# Nanobody substitutions against a Stenotrophomonas fimbrial protein

The target is the fimbrial protein from Stenotrophomonas, or possibly one domain of it. The binder is a nanobody, and both chains are numbered sequentially as shown.

Target: MNLSPLPRLRTVALVCLAAGNGPVLADEAQLTIKGRVLVGTCVLDIPEVPLADLRAADVATGDLGMQLGTIKVKSCIAVKQVNLKFTGATAEGDKDHWKNTAPAGEAAEGMSIVLKDGEKFENILKSGDARSFAPVADAGSYPFKAGYYHAEGQAFTSGAVAASITVSADYN

Starting binder: EVQLVESGGGQVETGGSLRLSCQASGSISSIYAYAWFRQRPGKEREFVATIFIADGDTTYGSSVKGRFTISRDNAKSTVYLQMNSLKPEDTAVYYCYANTWRGDSWGQGTQVTVSS

Backbone model:
């Protein structure tokens, strides 16, 4: 009988006064629990989103030629949430739209890029924005739309349109 | 929010086939992925298959890949799990799952029993 520990014998109100259930002998043993918390991570996969050519006759104010794209994550380990941040150059005087970064000698004037996400793709996704989504098991796909944008009253020229957008991810 | 109702469960012999259905209702436009999960007797719930709405991409758990096919019918707001070459190890409650812009939704589950 171990006499060194005296921890819970003074809980005797539970045992010594009961006319029913069970006396207690006190003993102590150490139980060691070990584990590891893994850092959550995924593989981020962002394909290019090519837009269809836009004919000059079809240029109008607003969003044009919206095309579906996806931001994919694969091989997720211990991830409950993917946190995305979007950064890149903005259209001059227009923080809601992305700058046309096509080479200067080739670039269309009066055209920028719009990104939209959310339910029914109603939310403008602009530089500095953050978004979160949950993977399903080890994979996830975050849908968005990309297209041309032409502001009311702005002249335009023919040429190339492109945007380079940095998508950064961290994981919880 | 989104409600999910599974159907098509039942008993089938080893090597047989069964098709599960899951009908979605409510905020359908909020769904961006469907999945199937299952819970085998005495086990934790495990992943079976996913279909992503935007591009139709699919992923499968390793134990079902090549035997099960997830698909959907947008007009009916329905997702399917075609289960072929069934084994006794496939005996489980199968749950429909939706990943939505507004949070996750789960169905009530449907029992599949594969007899030897």
């Amino acid at each position: 009988m171990n006499l060194s520990p005296l921890p819970r014998l003074r809980t005797v109100a539970l045992v010594c006064l009961a006319a029913g259930n069970g006396p207690v002998l006190a003993d102590e043993a150490q139980l060691t629990i070990k584990g590891r918390v893994l850092v959550g991570t995924c593989v981020l996969d962002i394909p290019e989103v090519p837009l269809a050519d836009l004919r000059a006759a079809d240029v109008a104010t607003g969003d044009l030629g919206m095309q579906l794209g996806t931001i994919k994550v694969k091989s997720c380990i211990a991830v409950k949430q993917v946190n995305l941040k979007f950064t890149g150059a903005t259209a001059e005087g227009d923080k809601d739209h992305w700058k046309n970064t096509a080479p200067a000698g080739e670039a269309a004037e009066g055209m920028s890029i719009v990104l939209k996400d959310g339910e029914k793709f109603e939310n403008i996704l602009k530089s500095g924005d953050a978004r979160s989504f949950a993977p399903v098991a080890d994979a996830g796909s975050y849908p968005f739309k990309a297209g041309y944008y032409h502001a009311e009253g702005q002249a335009f020229t023919s040429g190339a349109v492109a945007a380079s957008i940095t998508v950064s991810a961290d994981y919880n | 929010e989104v409600q999910l109702v599974e159907s098509g469960g039942g008993q089938v012999e080893t090597g047989g086939s069964l098709r599960l259905s899951c009908q979605a209702s409510g905020s359908i436009s909020s769904i961006y992925a469907y999945a199937w999960f299952r819970q085998r007797p005495g086990k934790e719930r495990e992943f079976v298959a996913t279909i992503f709405i935007a591009d139709g991409d699919t992923t499968y758990g390793s134990s079902v890949k090549g035997r099960f096919t997830i698909s959907r019918d947008n007009a009916k707001s329905t997702v399917y799990l075609q289960m072929n070459s069934l084994k006794p190890e496939d005996t489980a409650v199968y749950y429909c799952y939706a990943n939505t812009w507004r949070g996750d939704s789960w169905g009530q589950g449907t029992q599949v029993t594969v007899s030897s």

Every structure and every verdict on binding below is computed; none is measured.

## Step 1: S29Y + T50M + D55Y

Against the starting design, this combination is predicted to be strongly damaging, so the start remains the best design so far. In the start, the binder's Ser29 in CDR1 hydrogen-bonds to the target's Glu119 and lies against Lys120. In CDR2, Thr50 touches Val136 and Asp55 forms a salt bridge with Lys72. With all three substitutions, the model no longer places the binder reliably. A likely contributor is D55Y, since tyrosine lacks the negative charge that pairs with Lys72, but the three changes are not separated.

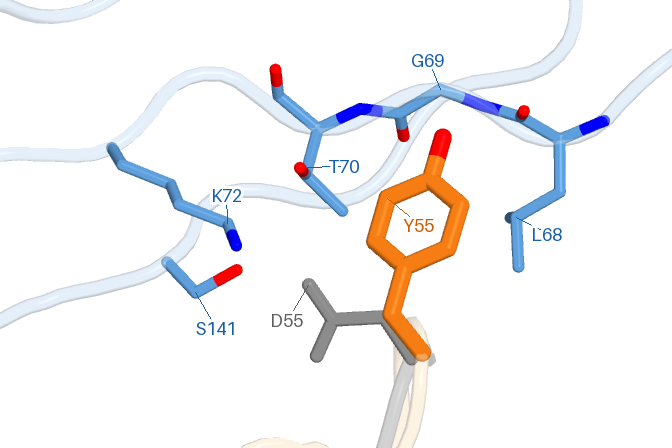
Close-up of D55Y near target residues Leu68, Thr70 and Lys72, with the variant laid onto the earlier pose; the old side chain is gray, the new one orange and the target's residues blue. Throughout, dashed lines are the polar contacts of just the one model drawn; the text goes by what most predictions agree on, which may be fewer bonds.

## Step 2: S30Q + A54G + Y97S

The modelled interface deteriorates severely, and the starting design is kept. Before the change, Ser30 in CDR1 contacts the target's Glu119, Ala54 in CDR2 contacts Leu68, and Tyr97 in CDR3 contacts Val136. None of these contacts can be trusted afterwards, because the binder's position becomes uncertain. Serine is small and polar, so it probably covers the nonpolar Val136 less well than tyrosine does. How much each substitution contributes is unknown.

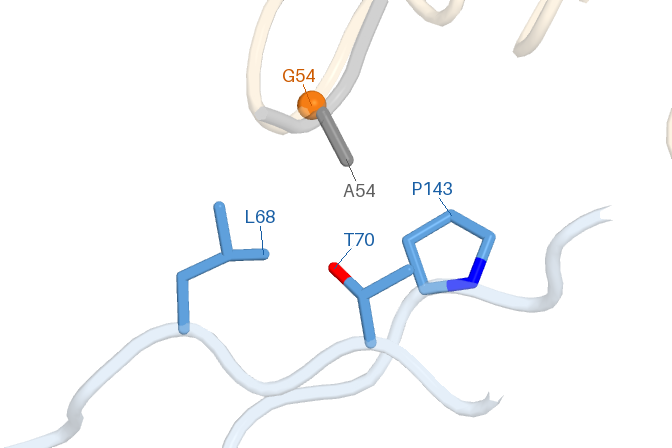
Close-up of A54G, with target residues Leu68, Thr70 and Pro143.

## Step 3: Y32R + W101M

This pair ranks far lower than the starting design, which again stands. Tyr32 in CDR1 rests on the target's Pro143. Trp101 in CDR3 covers more ground, touching Gly118, Glu119, Tyr142 and Pro143. With Arg32 and Met101, the model finds no dependable arrangement. Methionine is nonpolar but has no aromatic ring, which may leave the surface around Tyr142 and Pro143 less well covered. Arg32 could also contribute.

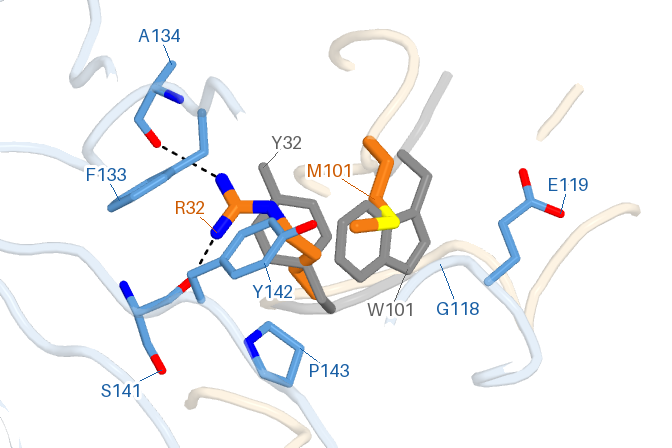
Close-up of W101M and Y32R, with target residues Gly118, Glu119, Tyr142 and Pro143 among those drawn.

## Step 4: F52Q + A54S + W101F

Predicted binding is reduced, and the starting design is retained. Here the binder settles in a different place on the target. Phe52 in CDR2 originally touches Ala139, Gly140 and Ser141, whereas Gln52 only brushes Leu68. Ser54 has no lasting contact in place of Ala54's contact with Leu68. Phe101 now meets the target's Leu54 and Gly65, with a hydrogen bond between its backbone and that of Gly65. Replacing the Phe52 ring with a polar chain may weaken the original placement, though the shift cannot be assigned to one substitution.

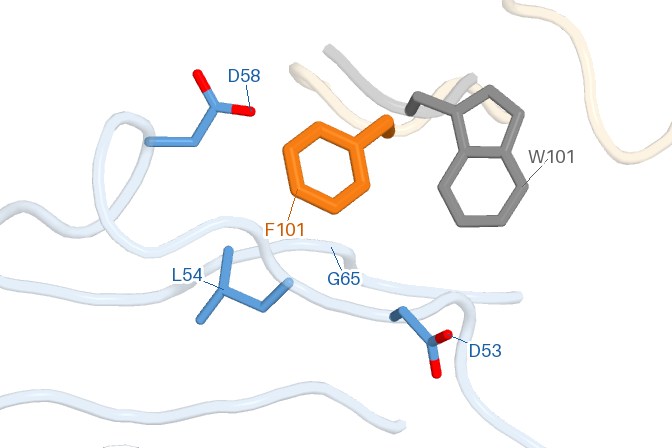
Close-up of W101F, with the old binder laid onto the new pose and target residues Asp53, Leu54, Asp58 and Gly65 drawn.

## Step 5: Y32L + T50W + N99M

Predicted affinity decreases greatly, leaving the start in place. Tyr32 touches the target's Pro143, Thr50 touches Val136, and Asn99 in CDR3 makes only slight contact with Ala134 and Val136. Once all three are replaced, no trustworthy pose emerges. Tryptophan is much bulkier than threonine and may be hard to accommodate beside Val136, but Leu32 and Met99 are equally open to suspicion.

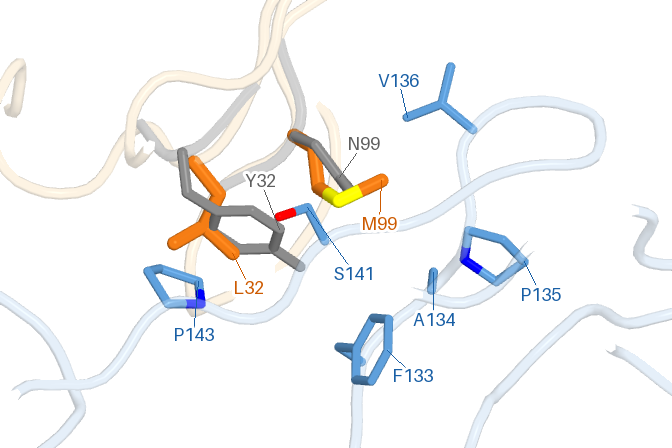
Close-up of Y32L and N99M, laid onto the earlier design's pose, with target residues Ala134, Val136 and Pro143 among those drawn.

## Step 6: I28T + F52Y + W101F

The modelled interface improves, and this variant becomes the best design so far. Residue 28 in CDR1 has no steady contact with the target before or after. Tyr52 keeps Phe52's contacts with Gly140 and Ser141 but loses the one with Ala139. Phe101 reaches the same four residues as Trp101: Gly118, Glu119, Tyr142 and Pro143. Ser29 also gains packing against Glu119. Tyrosine's added polarity may suit the neighborhood of Ser141, but the gain belongs to the set. W101F also occurs in step 4, so that substitution alone does not dictate the displaced pose seen there.

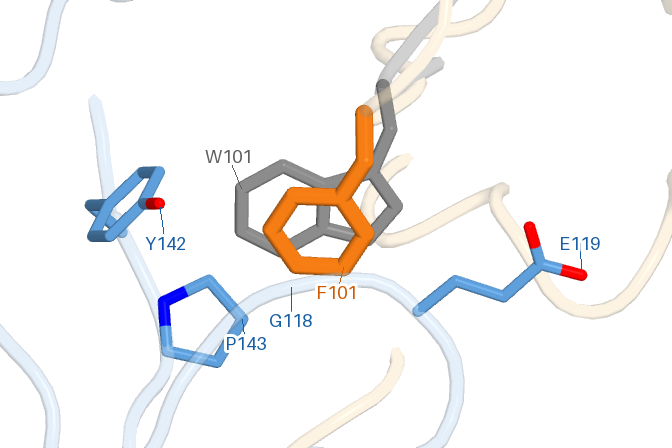
Close-up of W101F, with target residues Gly118, Glu119, Tyr142 and Pro143.

## Step 7: S29G + Y32F + T50G

This variant ranks much lower than the step 6 design, which is carried forward. Phe32 still touches the target's Pro143 and adds Tyr142, so that contact does not explain the loss. Gly29 merely grazes Glu119 and Lys120, where Ser29 had a hydrogen bond to Glu119. Gly50 has no steady contact, and Ser30 loses its contact with Glu119. Glycine has no side chain to offer at either position, a plausible reason for the thinner interface, although the two glycine changes are not tested apart.

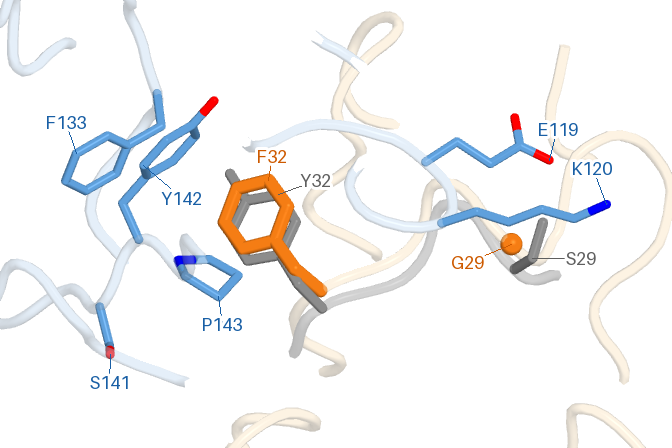
Close-up of Y32F and S29G, with target residues Glu119, Lys120, Tyr142 and Pro143 among those drawn.

## Step 8: Y52K + A54S + F101P

The combination is predicted to be highly damaging, and the step 6 design stays. It alters three contact points at once: Tyr52 on the target's Gly140 and Ser141, Ala54 on Leu68, and Phe101 on Gly118, Glu119, Tyr142 and Pro143. The resulting placement is unreliable. Proline lacks the aromatic ring that Phe101 supplies, which may matter, but Lys52 and Ser54 could be responsible as well.

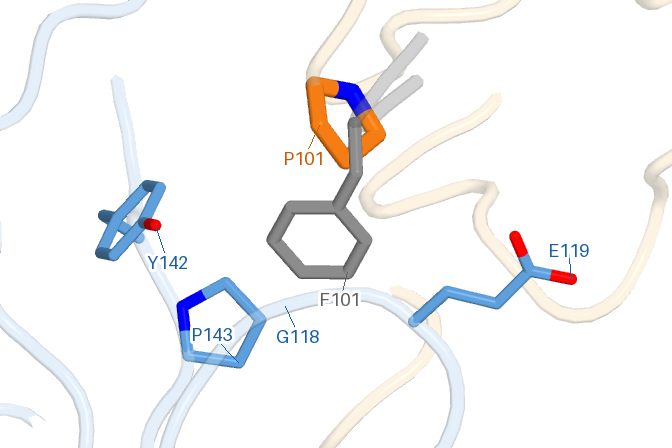
Close-up of F101P, laid onto the earlier design's pose, with target residues Gly118, Glu119, Tyr142 and Pro143.

## Step 9: Y52F + D55T + F101W

Predicted binding is heavily reduced, so the step 6 design is still the one to beat. Two of the three positions hardly change their contacts: Phe52 remains on the target's Gly140 and Ser141, and Trp101 touches the same four residues as Phe101. Thr55, however, only skims Leu68 and Thr70, and the salt bridge between Asp55 and Lys72 is gone. Ser29 and Ser30 also lose packing on Glu119. The missing negative charge at 55 is the most visible candidate, though not an isolated cause.

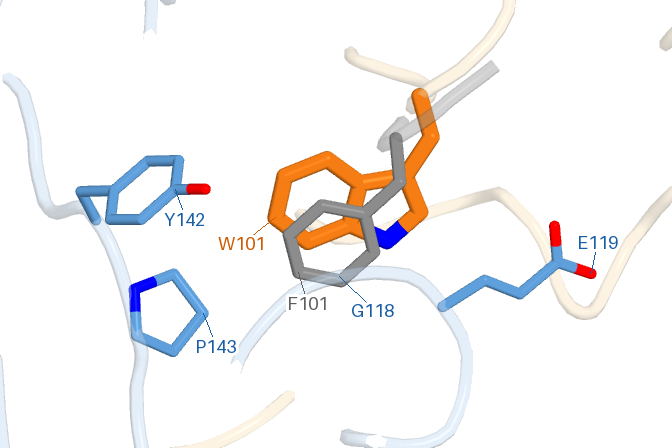
Close-up of F101W, with target residues Gly118, Glu119, Tyr142 and Pro143.

## Step 10: S30R + Y52Q

The modelled interface deteriorates markedly, and the best design so far does not change. Ser30 lies against the target's Glu119, and Tyr52 against Gly140 and Ser141. With both replaced, the binder's placement is no longer credible. Arginine's positive charge might seem welcome near Glu119, so charge alone does not explain the result. Glutamine's lack of a ring at 52 is one possible reason.

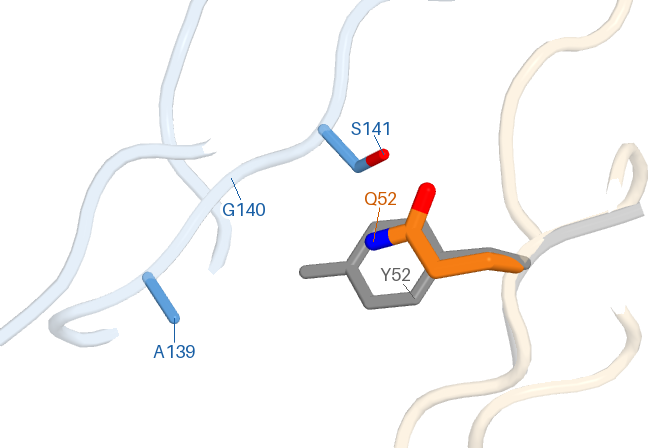
Close-up of Y52Q, laid onto the earlier design's pose, with target residues Ala139, Gly140 and Ser141.

## Step 11: S29R + Y52L + D104F

Predicted affinity falls steeply, and the step 6 design is retained. Ser29 bonds to the target's Glu119 and also touches Lys120; Tyr52 covers Gly140 and Ser141; Asp104 in CDR3 makes only faint contact with Ala134. The new set yields no dependable pose. Leucine is nonpolar but not aromatic, so it may not replace what Tyr52 provides. Arg29 and Phe104 remain possible causes too.

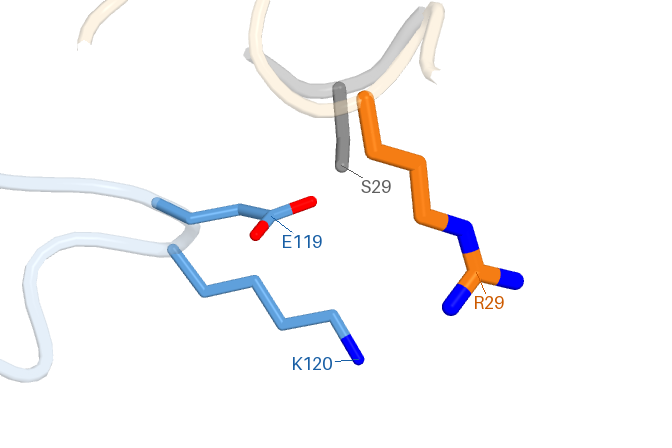
Close-up of S29R, with target residues Glu119 and Lys120.

## Step 12: S29Y + Y52D

This pair is predicted to be severely damaging, and the step 6 design holds its place. The same contacts are at stake: Ser29 with the target's Glu119 and Lys120, and Tyr52 with Gly140 and Ser141. Neither survives in a form the model can place with confidence. Aspartate exchanges a broad ring for a small charged group, probably a poor substitute at 52. S29Y also appears in step 1, again in company, so its own effect stays unresolved.

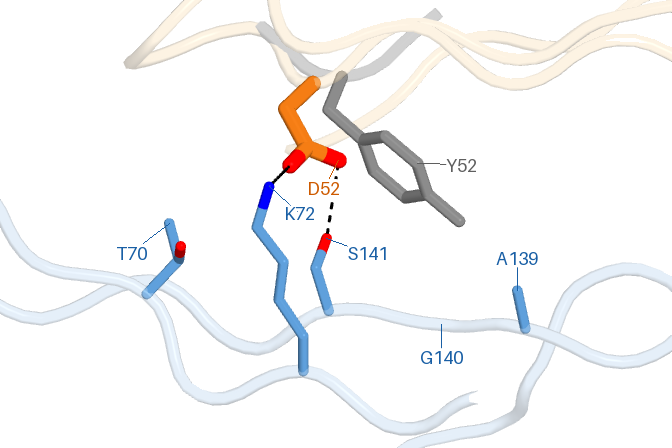
Close-up of Y52D, with target residues Lys72, Ala139, Gly140 and Ser141 among those drawn.

## Step 13: Y32R + Y97F

This variant ranks higher and replaces the step 6 design as the best so far. Arg32 only lightly touches the target's Phe133, Ala134, Ser141 and Pro143, whereas Tyr32 packed against Pro143. Phe97 keeps the contact with Val136. Elsewhere, Ala54 gains Pro143, Asp55 gains Thr70 and Asn99 gains Val136, while Ser29 loses packing on Glu119 and Phe47, a framework residue, loses Val136. Phenylalanine's fully nonpolar ring suits Val136, a plausible source of benefit. Y32R is at least tolerated here, unlike its pairing with W101M in step 3, but its separate effect is unknown.

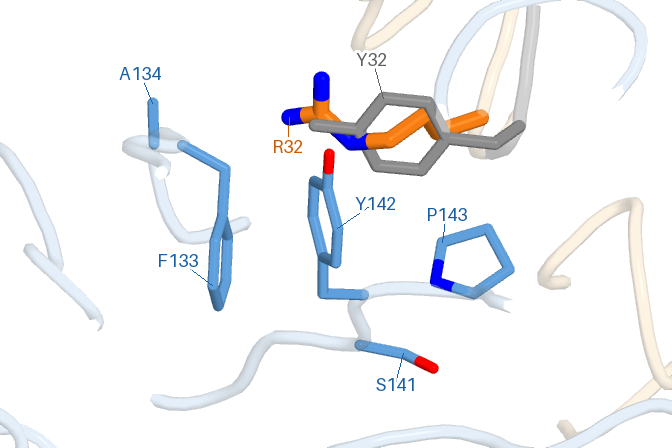
Close-up of Y32R, with target residues Phe133, Ala134, Ser141, Tyr142 and Pro143.

## Step 14: R32S + F101Y

Predicted binding is greatly reduced, and the step 13 design is kept. Arg32 had only light contacts to lose, while Phe101 packs against the target's Gly118, Glu119 and Tyr142. The variant has no reliable pose. Tyrosine retains an aromatic ring, so the earlier contacts do not explain why the pair fares so badly.

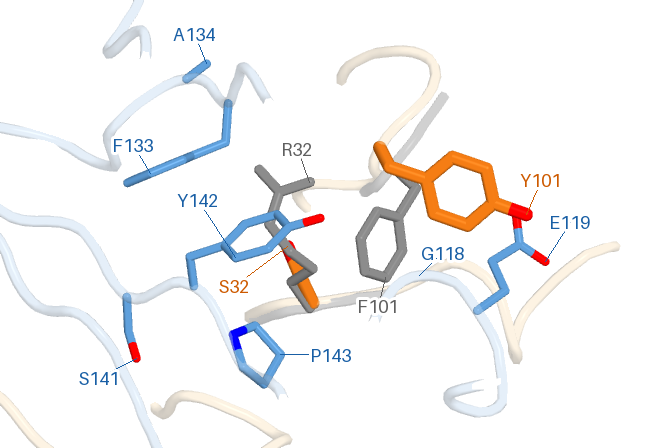
Close-up of F101Y and R32S, laid onto the earlier design's pose, with target residues Gly118, Glu119, Ser141 and Tyr142 among those drawn.

## Step 15: S30K + Y52A + F101R

The modelled interface deteriorates drastically, so the step 13 design remains. Ser30 meets the target's Glu119, Tyr52 meets Gly140 and Ser141, and Phe101 meets Gly118, Glu119 and Tyr142. After the change, the model cannot settle the binder. Ala52 and Arg101 together remove two aromatic rings from the interface, a likely though unproven reason.

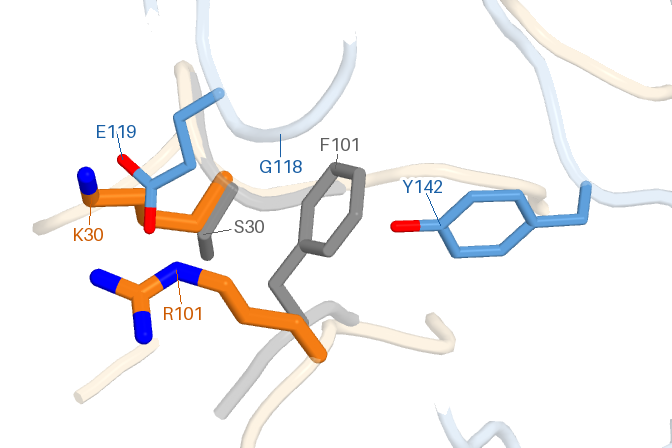
Close-up of F101R and S30K, laid onto the earlier design's pose, with target residues Gly118, Glu119 and Tyr142.

## Step 16: Y52K + N99R

This pair ranks far below the step 13 design, which is not displaced. Asn99 uses its side chain to hydrogen-bond to the backbone of the target's Ala134 and also packs on Val136; Tyr52 covers Gly140 and Ser141. With Lys52 and Arg99, the pose loses credibility. Arginine is larger and charged, so it may fit poorly beside nonpolar Val136, but Lys52 may be just as costly.

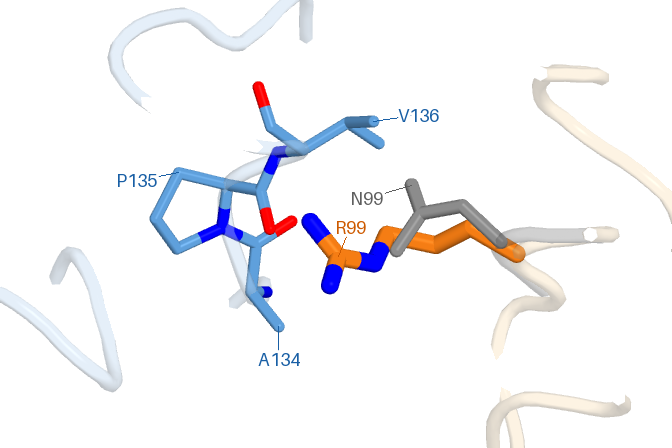
Close-up of N99R, laid onto the earlier design's pose, with target residues Ala134, Pro135 and Val136.

## Final design

The overall best is the step 13 design, which carries I28T + Y32R + F52Y + Y97F + W101F relative to the start. It is predicted to bind far better than the starting design, and its modelled pose is confident.

Final binder: EVQLVESGGGQVETGGSLRLSCQASGSTSSIRAYAWFRQRPGKEREFVATIYIADGDTTYGSSVKGRFTISRDNAKSTVYLQMNSLKPEDTAVYYCFANTFRGDSWGQGTQVTVSS

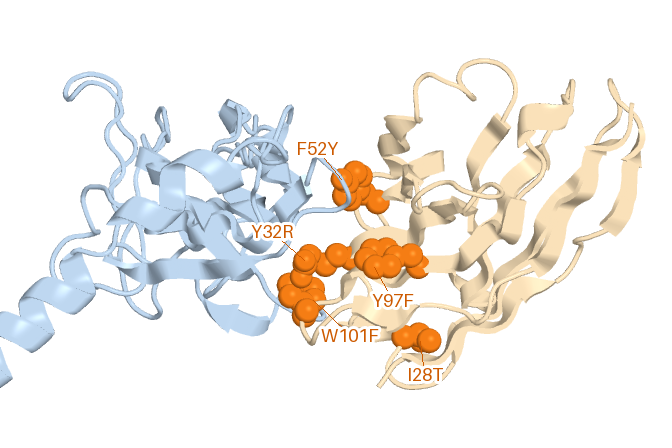
The whole final complex, with the target pale blue, the binder pale orange and the side chains that differ from the start shown as orange spheres.

## What this target wants from a binder

The predictions favor aromatic side chains at two CDR positions facing different parts of the site. At 101, phenylalanine covers Gly118, Glu119 and Tyr142; tryptophan also serves in the start, while methionine, proline and arginine appear only in losing sets. At 52, tyrosine sits on Gly140 and Ser141, and phenylalanine can make the same contacts. Glutamine, lysine, leucine, aspartate and alanine all lose there, always alongside other changes.

Val136 calls for nonpolar cover. Phe97 provides it, helped by Phe37 in the framework, and serine at 97 is best avoided. Asn99 adds a hydrogen bond to the backbone of Ala134; methionine and arginine there occur only in losing combinations.

Charge matters at the edges. Asp55 and Asp57 pair with Lys72, and both sets that remove the charge at 55 lose. Arg102 pairs with Glu119. Positions 57 and 102 are never varied, so their importance is inferred from contacts alone.

Small residues are favored at 30 and 54, where Ser30 meets Glu119 and Ala54 meets Leu68 and Pro143. Larger polar or charged replacements at 30, and glycine or serine at 54, bring no gain in any set. Position 32 is less clear: arginine is accepted in the best design despite its light contacts. Because every step combines substitutions, these preferences are guides to test one at a time, not settled rules.